The target is Endonuclease III from Bacteria candidate phyla, possibly a single domain of it.

Target sequence: MKRQEKIELLKKTVFEMFPNAETELEHNNEFQLLIAILMSAQATDKQVNIINRNFFQHLISPQDGLNLGVEEITDFINSVSFFNNKAKNIYKTCEILVHKYNSVPPKTLDELTSLPGVGIKTAKVFLSVTENAPYLGVDTHVHRVLNRIGIVKTKTPLETDKKASKIFSASDLGPLHNTLVLFGRYHCTARKPKCYNCKITEGCSYKFKNFEEK

Starting minibinder sequence: DEDEEAAEQFVNESMNEKLEEVEDLALIFIGSPKLQKKVVKEFYKEQREVIKKAAKYFKNNPKKLEKLIDRVEKSENKKLKKYQKELEKEQQ

Co-folded model of the target and the binder:
């Protein structure tokens, strides 16, 4: 099956499976989303959400972060991995947002990546969710899926991001991000992909397909 | 070899997925050292099973399999131990 045929089959399949895909990171505003994405570095969405159900009752705006201070922020988030660095970065980000950006997260890659702890992946995910920006935030799930099907042949998520941005149409990149993450997280899983229930199977190049439902 | 490369990717992906499960379960069991030890034991059991599934694709290159096993033991076990220490410090 040719790459373009694989692309169309993938798009049809994942949009049918996840027609209303959204980020699984819980948030009530764009500032909280930025903080949740920052916290999700080397942590799961589940871990972040458990913490933030309480934390986001006390962190609604960047000014709240300044009022709390590093110590109290640390107390809220201390069960997430690398929490000391994350707490410092959250405080510094709140400080920058208050003093430089009028308490509103900036909307360009350059401005976002200037924030402590915000790398290019974090910024692209934020913009794809908040602005429908044409970025496919390639994490390990998206990287796995695109390589397994044979749409790309890459060794790192960064390489996959570069190739996928040229392969998919700009209008598809944002919607595909959440959809592919969910597909990789819940269907095309690392250990036991659900190939027995996958409409892509005939067009999929993966050599370790799993047809055992249990 | 493409089969060997695919088997390495399978191992890397599987161990990353299991590590995420361990991190989730460690949060749930934050006050229970006994249950946390059980979670760690299941991680190593899964590591052995994943390597076993991949090993049949290295029959003609046992040195490459040995390098893969060494890399997994150094990298993934180090990540697990780092997370365990971090959680223990932050619980206190």
């Amino acid at each position: 099956m040719k790459r373009q045929e694989k692309i169309e089959l993938l798009k049809k399949t994942v949009f049918e499976m996840f027609p209303n895909a959204e980020t699984e990171l819980e948030h009530n505003n764009e500032f909280q989303l930025l903080i949740a994405i920052l916290m999700s570095a080397q942590a799961t969405d589940k871990q972040v959400n458990i913490i933030n159900r309480n934390f986001f009752q006390h962190l609604i705006s960047p000014q709240d972060g300044l009022n709390l201070g590093v110590e109290e922020i640390t107390d809220f988030i201390n069960s997430v991995s690398f929490f000391n660095n994350k707490a410092k970065n959250i405080y510094k980000t709140c400080e920058i947002l208050v003093h430089k950006y009028n308490s509103v997260p900036p909307k360009t890659l350059d401005e976002l990546t200037s924030l402590p702890g915000v790398g290019i992946k974090t910024a692209k995910v934020f913009l794809s969710v908040t602005e429908n920006a044409p970025y496919l935030g390639v994490d390990t799930h998206v990287h796995r899926v695109l390589n397994r099907i044979g749409i790309v042949k890459t060794k790192t998520p960064l390489e996959t991001d570069k190739k996928a941005s040229k392969i998919f149409s700009a209008s598809d990149l944002g919607p595909l991000h959440n959809t592919l993450v969910l597909f990789g997280r819940y269907h095309c899983t690392a250990r036991k992909p659900k190939c027995y229930n996958c409409k892509i199977t005939e067009g999929c190049s993966y050599k370790f397909k799993n047809f055992e439902e249990k | 070899d493409e089969d060997e490369e695919a088997a390495e990717q399978f191992v890397n992906e599987s161990m990353n997925e299991k590590l995420e499960e361990v991190e989730d379960l460690a949060l749930i069991f934050i006050g229970s050292p006994k249950l946390q030890k059980k979670v760690v034991k299941e991680f190593y059991k899964e590591q052995r099973e994943v390597i076993k599934k991949a090993a049949k694709y290295f029959k003609n290159n046992p040195k490459k399999l040995e390098k893969l096993i060494d890399r997994v033991e150094k990298s993934e076990n180090k990540k697990l131990k780092k997370y365990q220490k971090e959680l223990e410090k932050e619980q206190q």

All structures and changes in binding described here are computed predictions, not measurements.

Problem: The first step makes the mutation E86Q in the binder's third helix. How does it compare with the parent (the best design so far, here the starting sequence)?

Solution: Predicted binding is essentially unchanged, and the parent stays. The glutamate only grazes target F82, and the glutamine only grazes target S81. Removing the charge seems to matter little while the side chain is so loosely engaged.

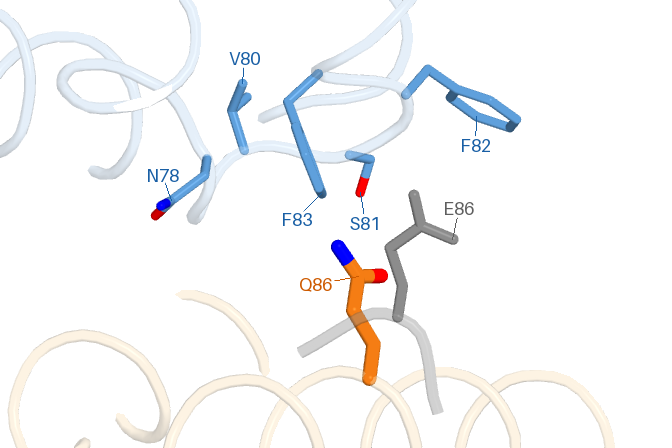
Close-up of E86Q near target N78, V80, S81, F82 and F83, with the old side chain gray, the new one orange and target residues blue. Each close-up shows one of several predicted models, with close polar atoms joined by dashes; the text goes by what most predictions agree on, which may be fewer bonds.

Problem: What does E90L, a turn farther along helix 3, do to the complex?

Solution: It is predicted to stabilize the complex and becomes part of the parent. The glutamate rests against target F83, whereas the leucine lies against target S79. Elsewhere, binder K18 settles onto target R191, and binder E23 loses a backbone hydrogen bond with target Q47. Leucine is easier to bury than a carboxylate, which may suit this target loop.

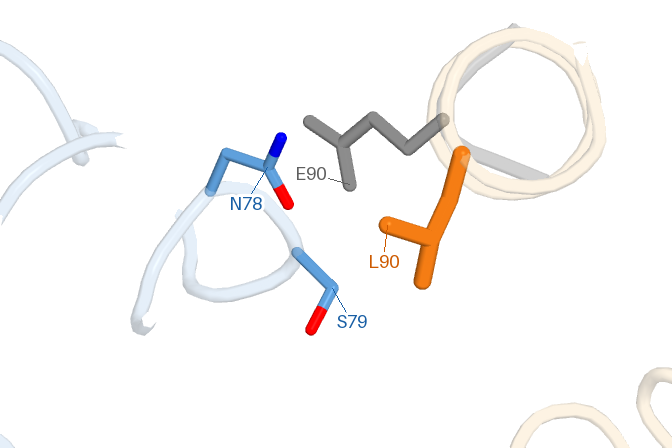
E90L beside target N78 and S79, with the old binder laid onto the new pose.

Problem: With L90 in the binder, how does E86Q fare?

Solution: This time it outperforms the parent in silico and is kept. E86 merely brushes target F83, but Q86 packs against it and hydrogen-bonds to the backbone of target N78 and V80. Binder Y83 gains a hydrogen bond to the backbone of target S79, while binder L87 and L90 gain packing on target S79 and N78, respectively.

Unlike a carboxylate, an amide can donate hydrogen bonds to backbone carbonyls. Since the same mutation was neutral before, L90 probably helps place it where this is possible.

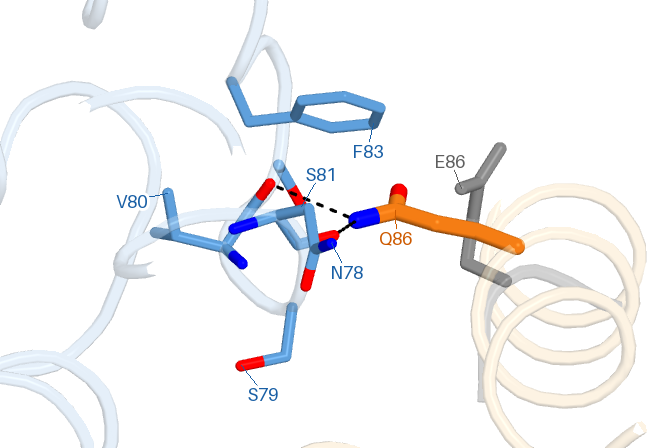
E86Q with target N78, S79, V80, S81 and F83.

Problem: D3K reverses a charge near the start of binder helix 1. What follows?

Solution: The variant is predicted to bind more weakly, so D3 stays. The aspartate forms a salt bridge with target K207, while the lysine finds no lasting partner. Far away, binder K82 gains contact with target F82, but binder Y83 and Q86 lose their hydrogen bonds to the target backbone. The lost charge pair is the simplest explanation.

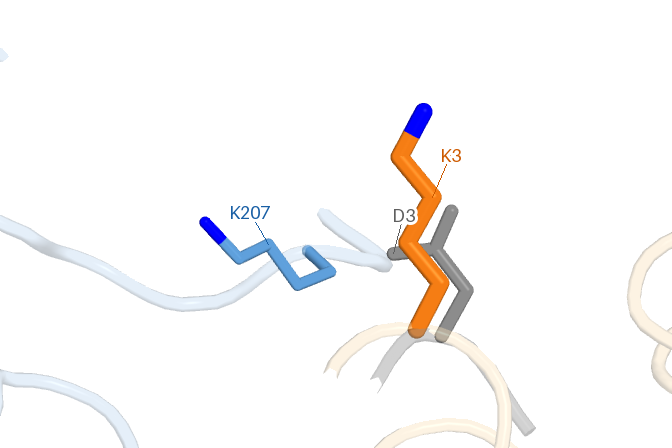
D3K and target K207.

Problem: Is Q86A, which trims this helix 3 side chain to a methyl group, expected to help or hurt?

Solution: It is expected to hurt, and the parent keeps Q86. Alanine makes no steady contact, giving up the hydrogen bonds to target N78 and V80 and the packing on target F83. Binder Y83 and L87 also lose their contacts with target S79. A new hydrogen bond from binder E23 to target Q47 apparently cannot compensate.

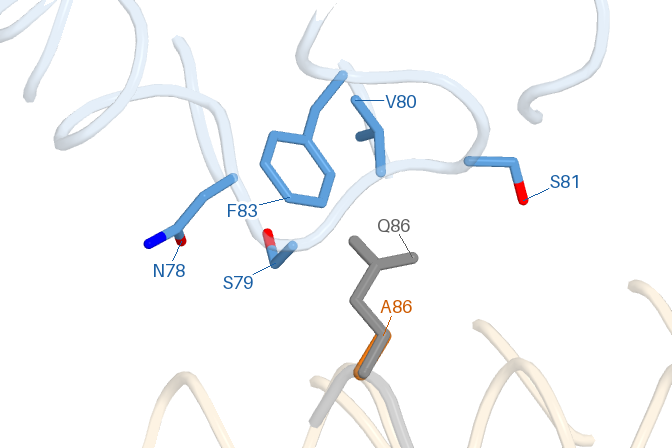
Q86A with target N78, S79, V80, S81 and F83.

Problem: In binder helix 2, Y57I swaps an aromatic ring for a branched aliphatic group. What is the effect?

Solution: The variant underperforms badly in silico and is dropped. Y57 lies against target F208, but with isoleucine the binder cannot be placed reliably, so there are no new contacts to read. A shorter side chain plausibly fails to reach the target's ring.

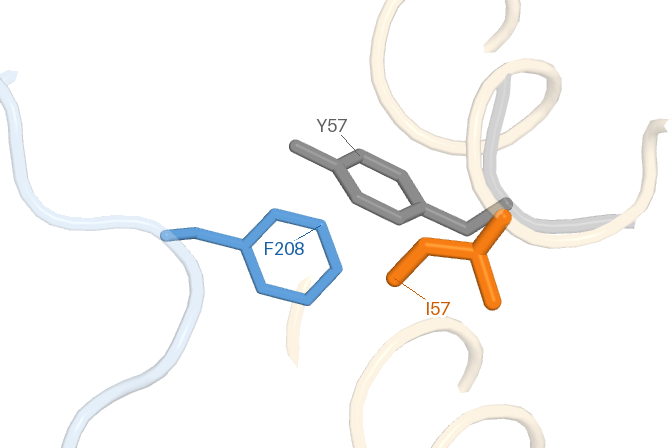
Y57I and target F208.

Problem: How does the binder respond to K18L in helix 1?

Solution: It is predicted to bind more tightly, and L18 is carried forward. The lysine presses against target R191, bringing positive charges close together. Leucine keeps the packing without the charge, although binder E46 stops packing on that arginine. Relief of repulsion is the likely benefit.

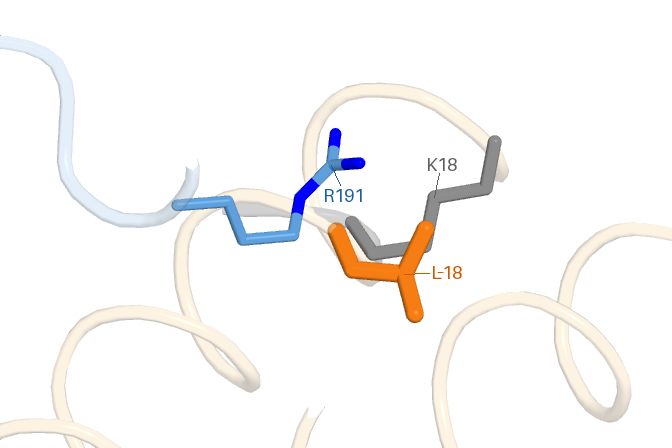
K18L and target R191.

Problem: Back in helix 3, what comes of enlarging the side chain with L90Y?

Solution: The variant ties with the parent in silico, so L90 remains. Leucine touches target N78 and S79, while tyrosine touches target N78 and F83. This looks like an even trade, at a position with room for different large, uncharged side chains.

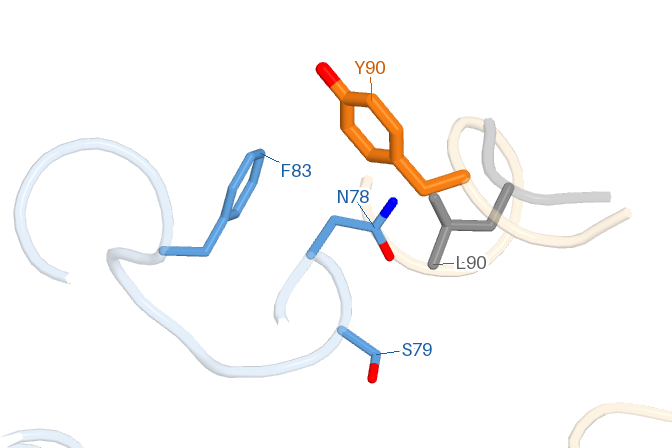
L90Y with target N78, S79 and F83.

Problem: L27N puts a polar side chain of similar size into binder helix 1. How does the complex fare?

Solution: Strong destabilization is predicted, and the mutation is discarded. Leucine nestles against Q47 and I50 on a target helix, whereas asparagine only skims target Q47 and S79. An amide is probably a poor substitute for nonpolar surface against the target's isoleucine.

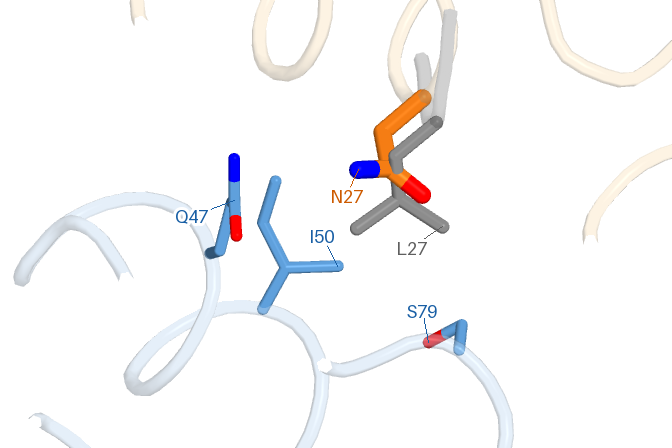
L27N with target Q47, I50 and S79.

Problem: This step shortens a helix 1 side chain with L18V. Does that matter?

Solution: Computed binding is about the same, and the parent retains L18. Valine sits against target R191 just as leucine does. That fits the idea that this position benefits from uncharged packing, with the exact shape being secondary.

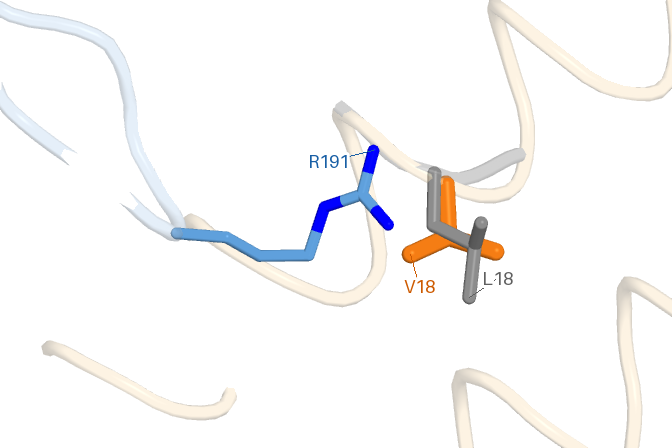
L18V and target R191.

Problem: E23D keeps the charge but removes a methylene group in binder helix 1. What is predicted?

Solution: Weaker binding is predicted, so E23 stays. Glutamate makes only glancing contact with target Q47 and S81, and aspartate with Q47 alone, which hardly explains the result. The effect may be indirect: binder Q86 loses its hydrogen bonds to target N78 and V80, and binder L90 comes away from target N78.

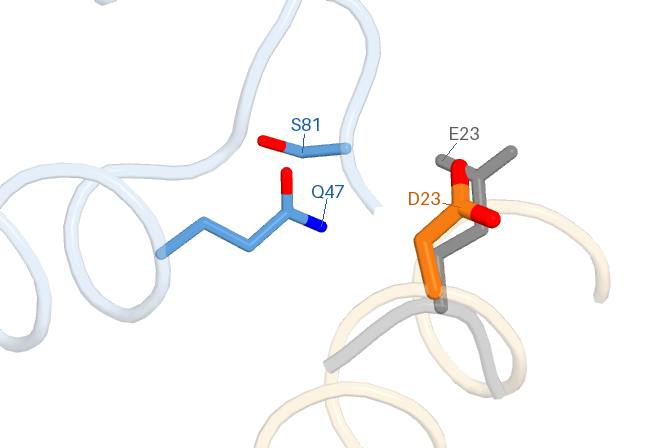
E23D with target Q47 and S81.

Problem: What happens when F10Y adds a hydroxyl to a ring in binder helix 1?

Solution: It is expected neither to help nor to hurt, and F10 is retained. Either ring packs against target R191 and F208, and tyrosine adds a hydrogen bond to the R191 backbone. That bond may only repay the cost of taking the hydroxyl out of water.

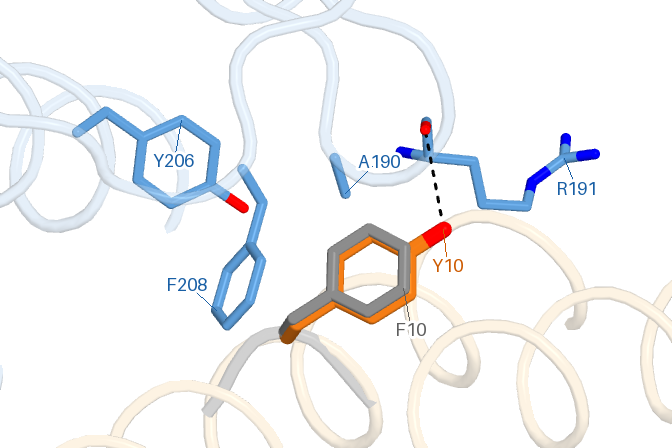
F10Y with target A190, R191, Y206 and F208.

Problem: E13I replaces an acid in helix 1 with a hydrophobic residue. How does it compare with the parent?

Solution: It underperforms by a wide margin in silico and is not kept. E13 lies along target R144 and forms a salt bridge with target R148, while the variant yields no trustworthy binding arrangement. This basic patch probably needs a negative partner.

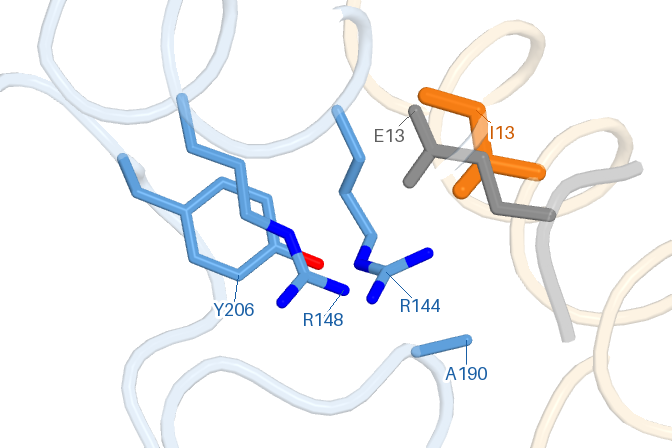
E13I with target R144, R148, A190 and Y206.

Problem: F10I keeps this binder position hydrophobic but makes it aliphatic. What is the outcome?

Solution: The mutation is predicted to destabilize the complex severely, so F10 stays. Phenylalanine spans target R191 and F208, whereas isoleucine reaches only F208. Together with the tolerated tyrosine, this suggests that a broad ring is needed to bridge them.

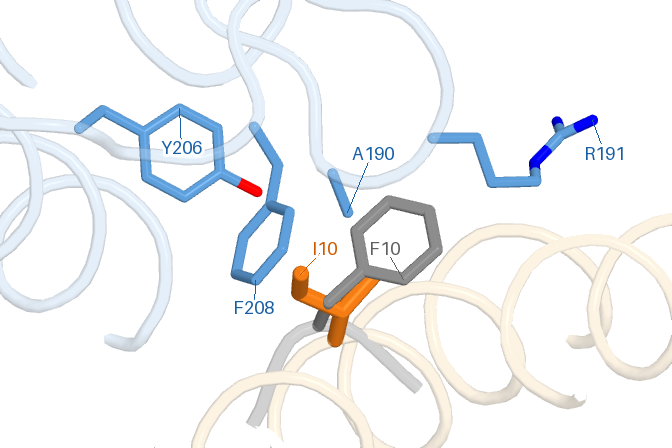
F10I with target A190, R191, Y206 and F208.

Problem: A turn earlier in helix 1, what does the added bulk of A7L do?

Solution: It is expected to hurt, and the parent keeps A7. Alanine and leucine each contact target F208, but with leucine the distant binder Q86 loses its hydrogen bonds to target N78 and V80. The larger side chain may nudge the whole binder, though the local contacts do not show why.

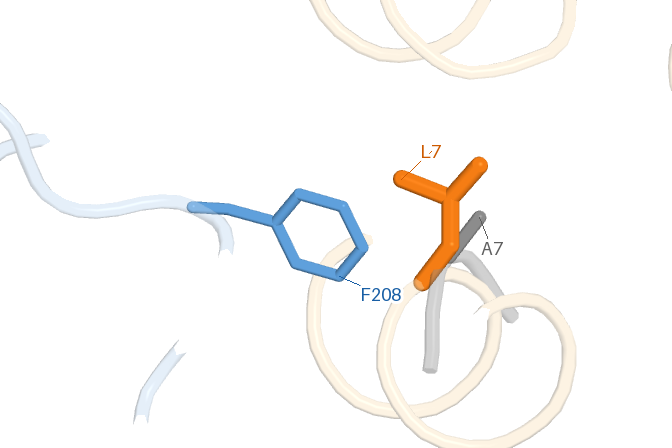
A7L and target F208.

Problem: In helix 2, Y57F removes the tyrosine's hydroxyl. How does the variant perform?

Solution: It performs on a par with the parent in silico, and Y57 remains. Phenylalanine rests on target F208 as tyrosine does. Set beside Y57I, this implies that the ring matters and the hydroxyl is dispensable.

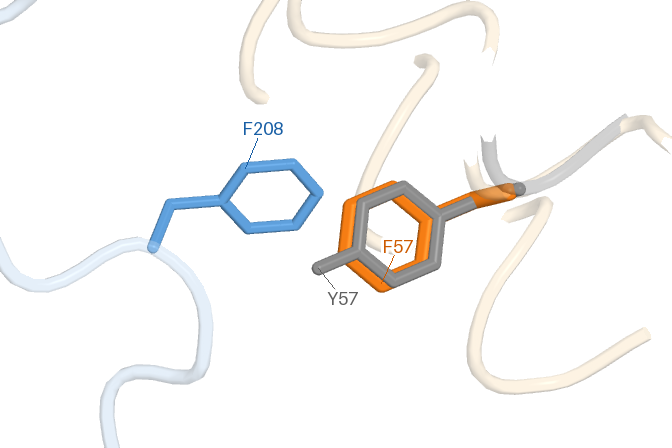
Y57F and target F208.

The best design overall is K18L+E86Q+E90L. It far outperforms the starting sequence in silico, and its interface is predicted with confidence.

Final sequence: DEDEEAAEQFVNESMNELLEEVEDLALIFIGSPKLQKKVVKEFYKEQREVIKKAAKYFKNNPKKLEKLIDRVEKSENKKLKKYQKQLEKLQQ

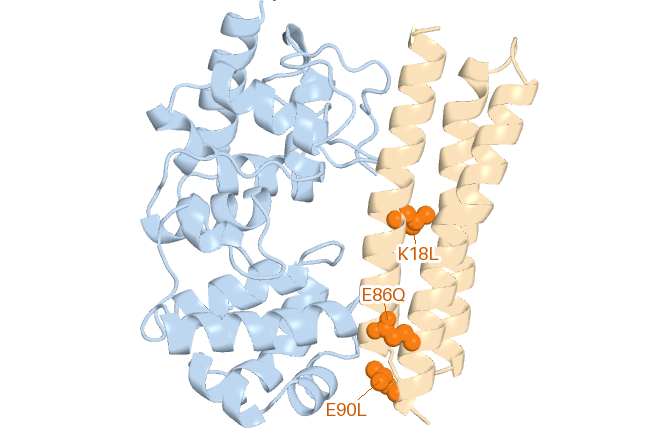
The whole final complex, with the target pale blue, the binder pale orange and the side chains of K18L+E86Q+E90L as orange spheres.

Against this target, the predictions favor acids facing its basic residues: binder E13 at target R144 and R148, and binder D3 at target K207. Binder E17, E21 and E46 also form salt bridges with target R191 in the final model, though they were not varied. At binder position 18, which packs against that arginine, leucine or valine is preferred to lysine.

Around target F208, the predictions favor phenylalanine or tyrosine at binder positions 10 and 57, with a small alanine at 7. Target Q47 and I50 are well served by a nonpolar leucine at binder position 27. The target stretch from N78 to F83 favors a hydrogen-bonding glutamine at binder position 86, in combination with a large uncharged residue, leucine or tyrosine, at 90.

The largest predicted losses, and so the changes most worth avoiding, come from putting isoleucine in place of binder F10, E13 or Y57, or asparagine in place of L27. The predictions also disfavor lysine at binder position 3, leucine at 7, aspartate at 23 and alanine at 86, each of which costs the hydrogen bonds from position 86 to the target backbone.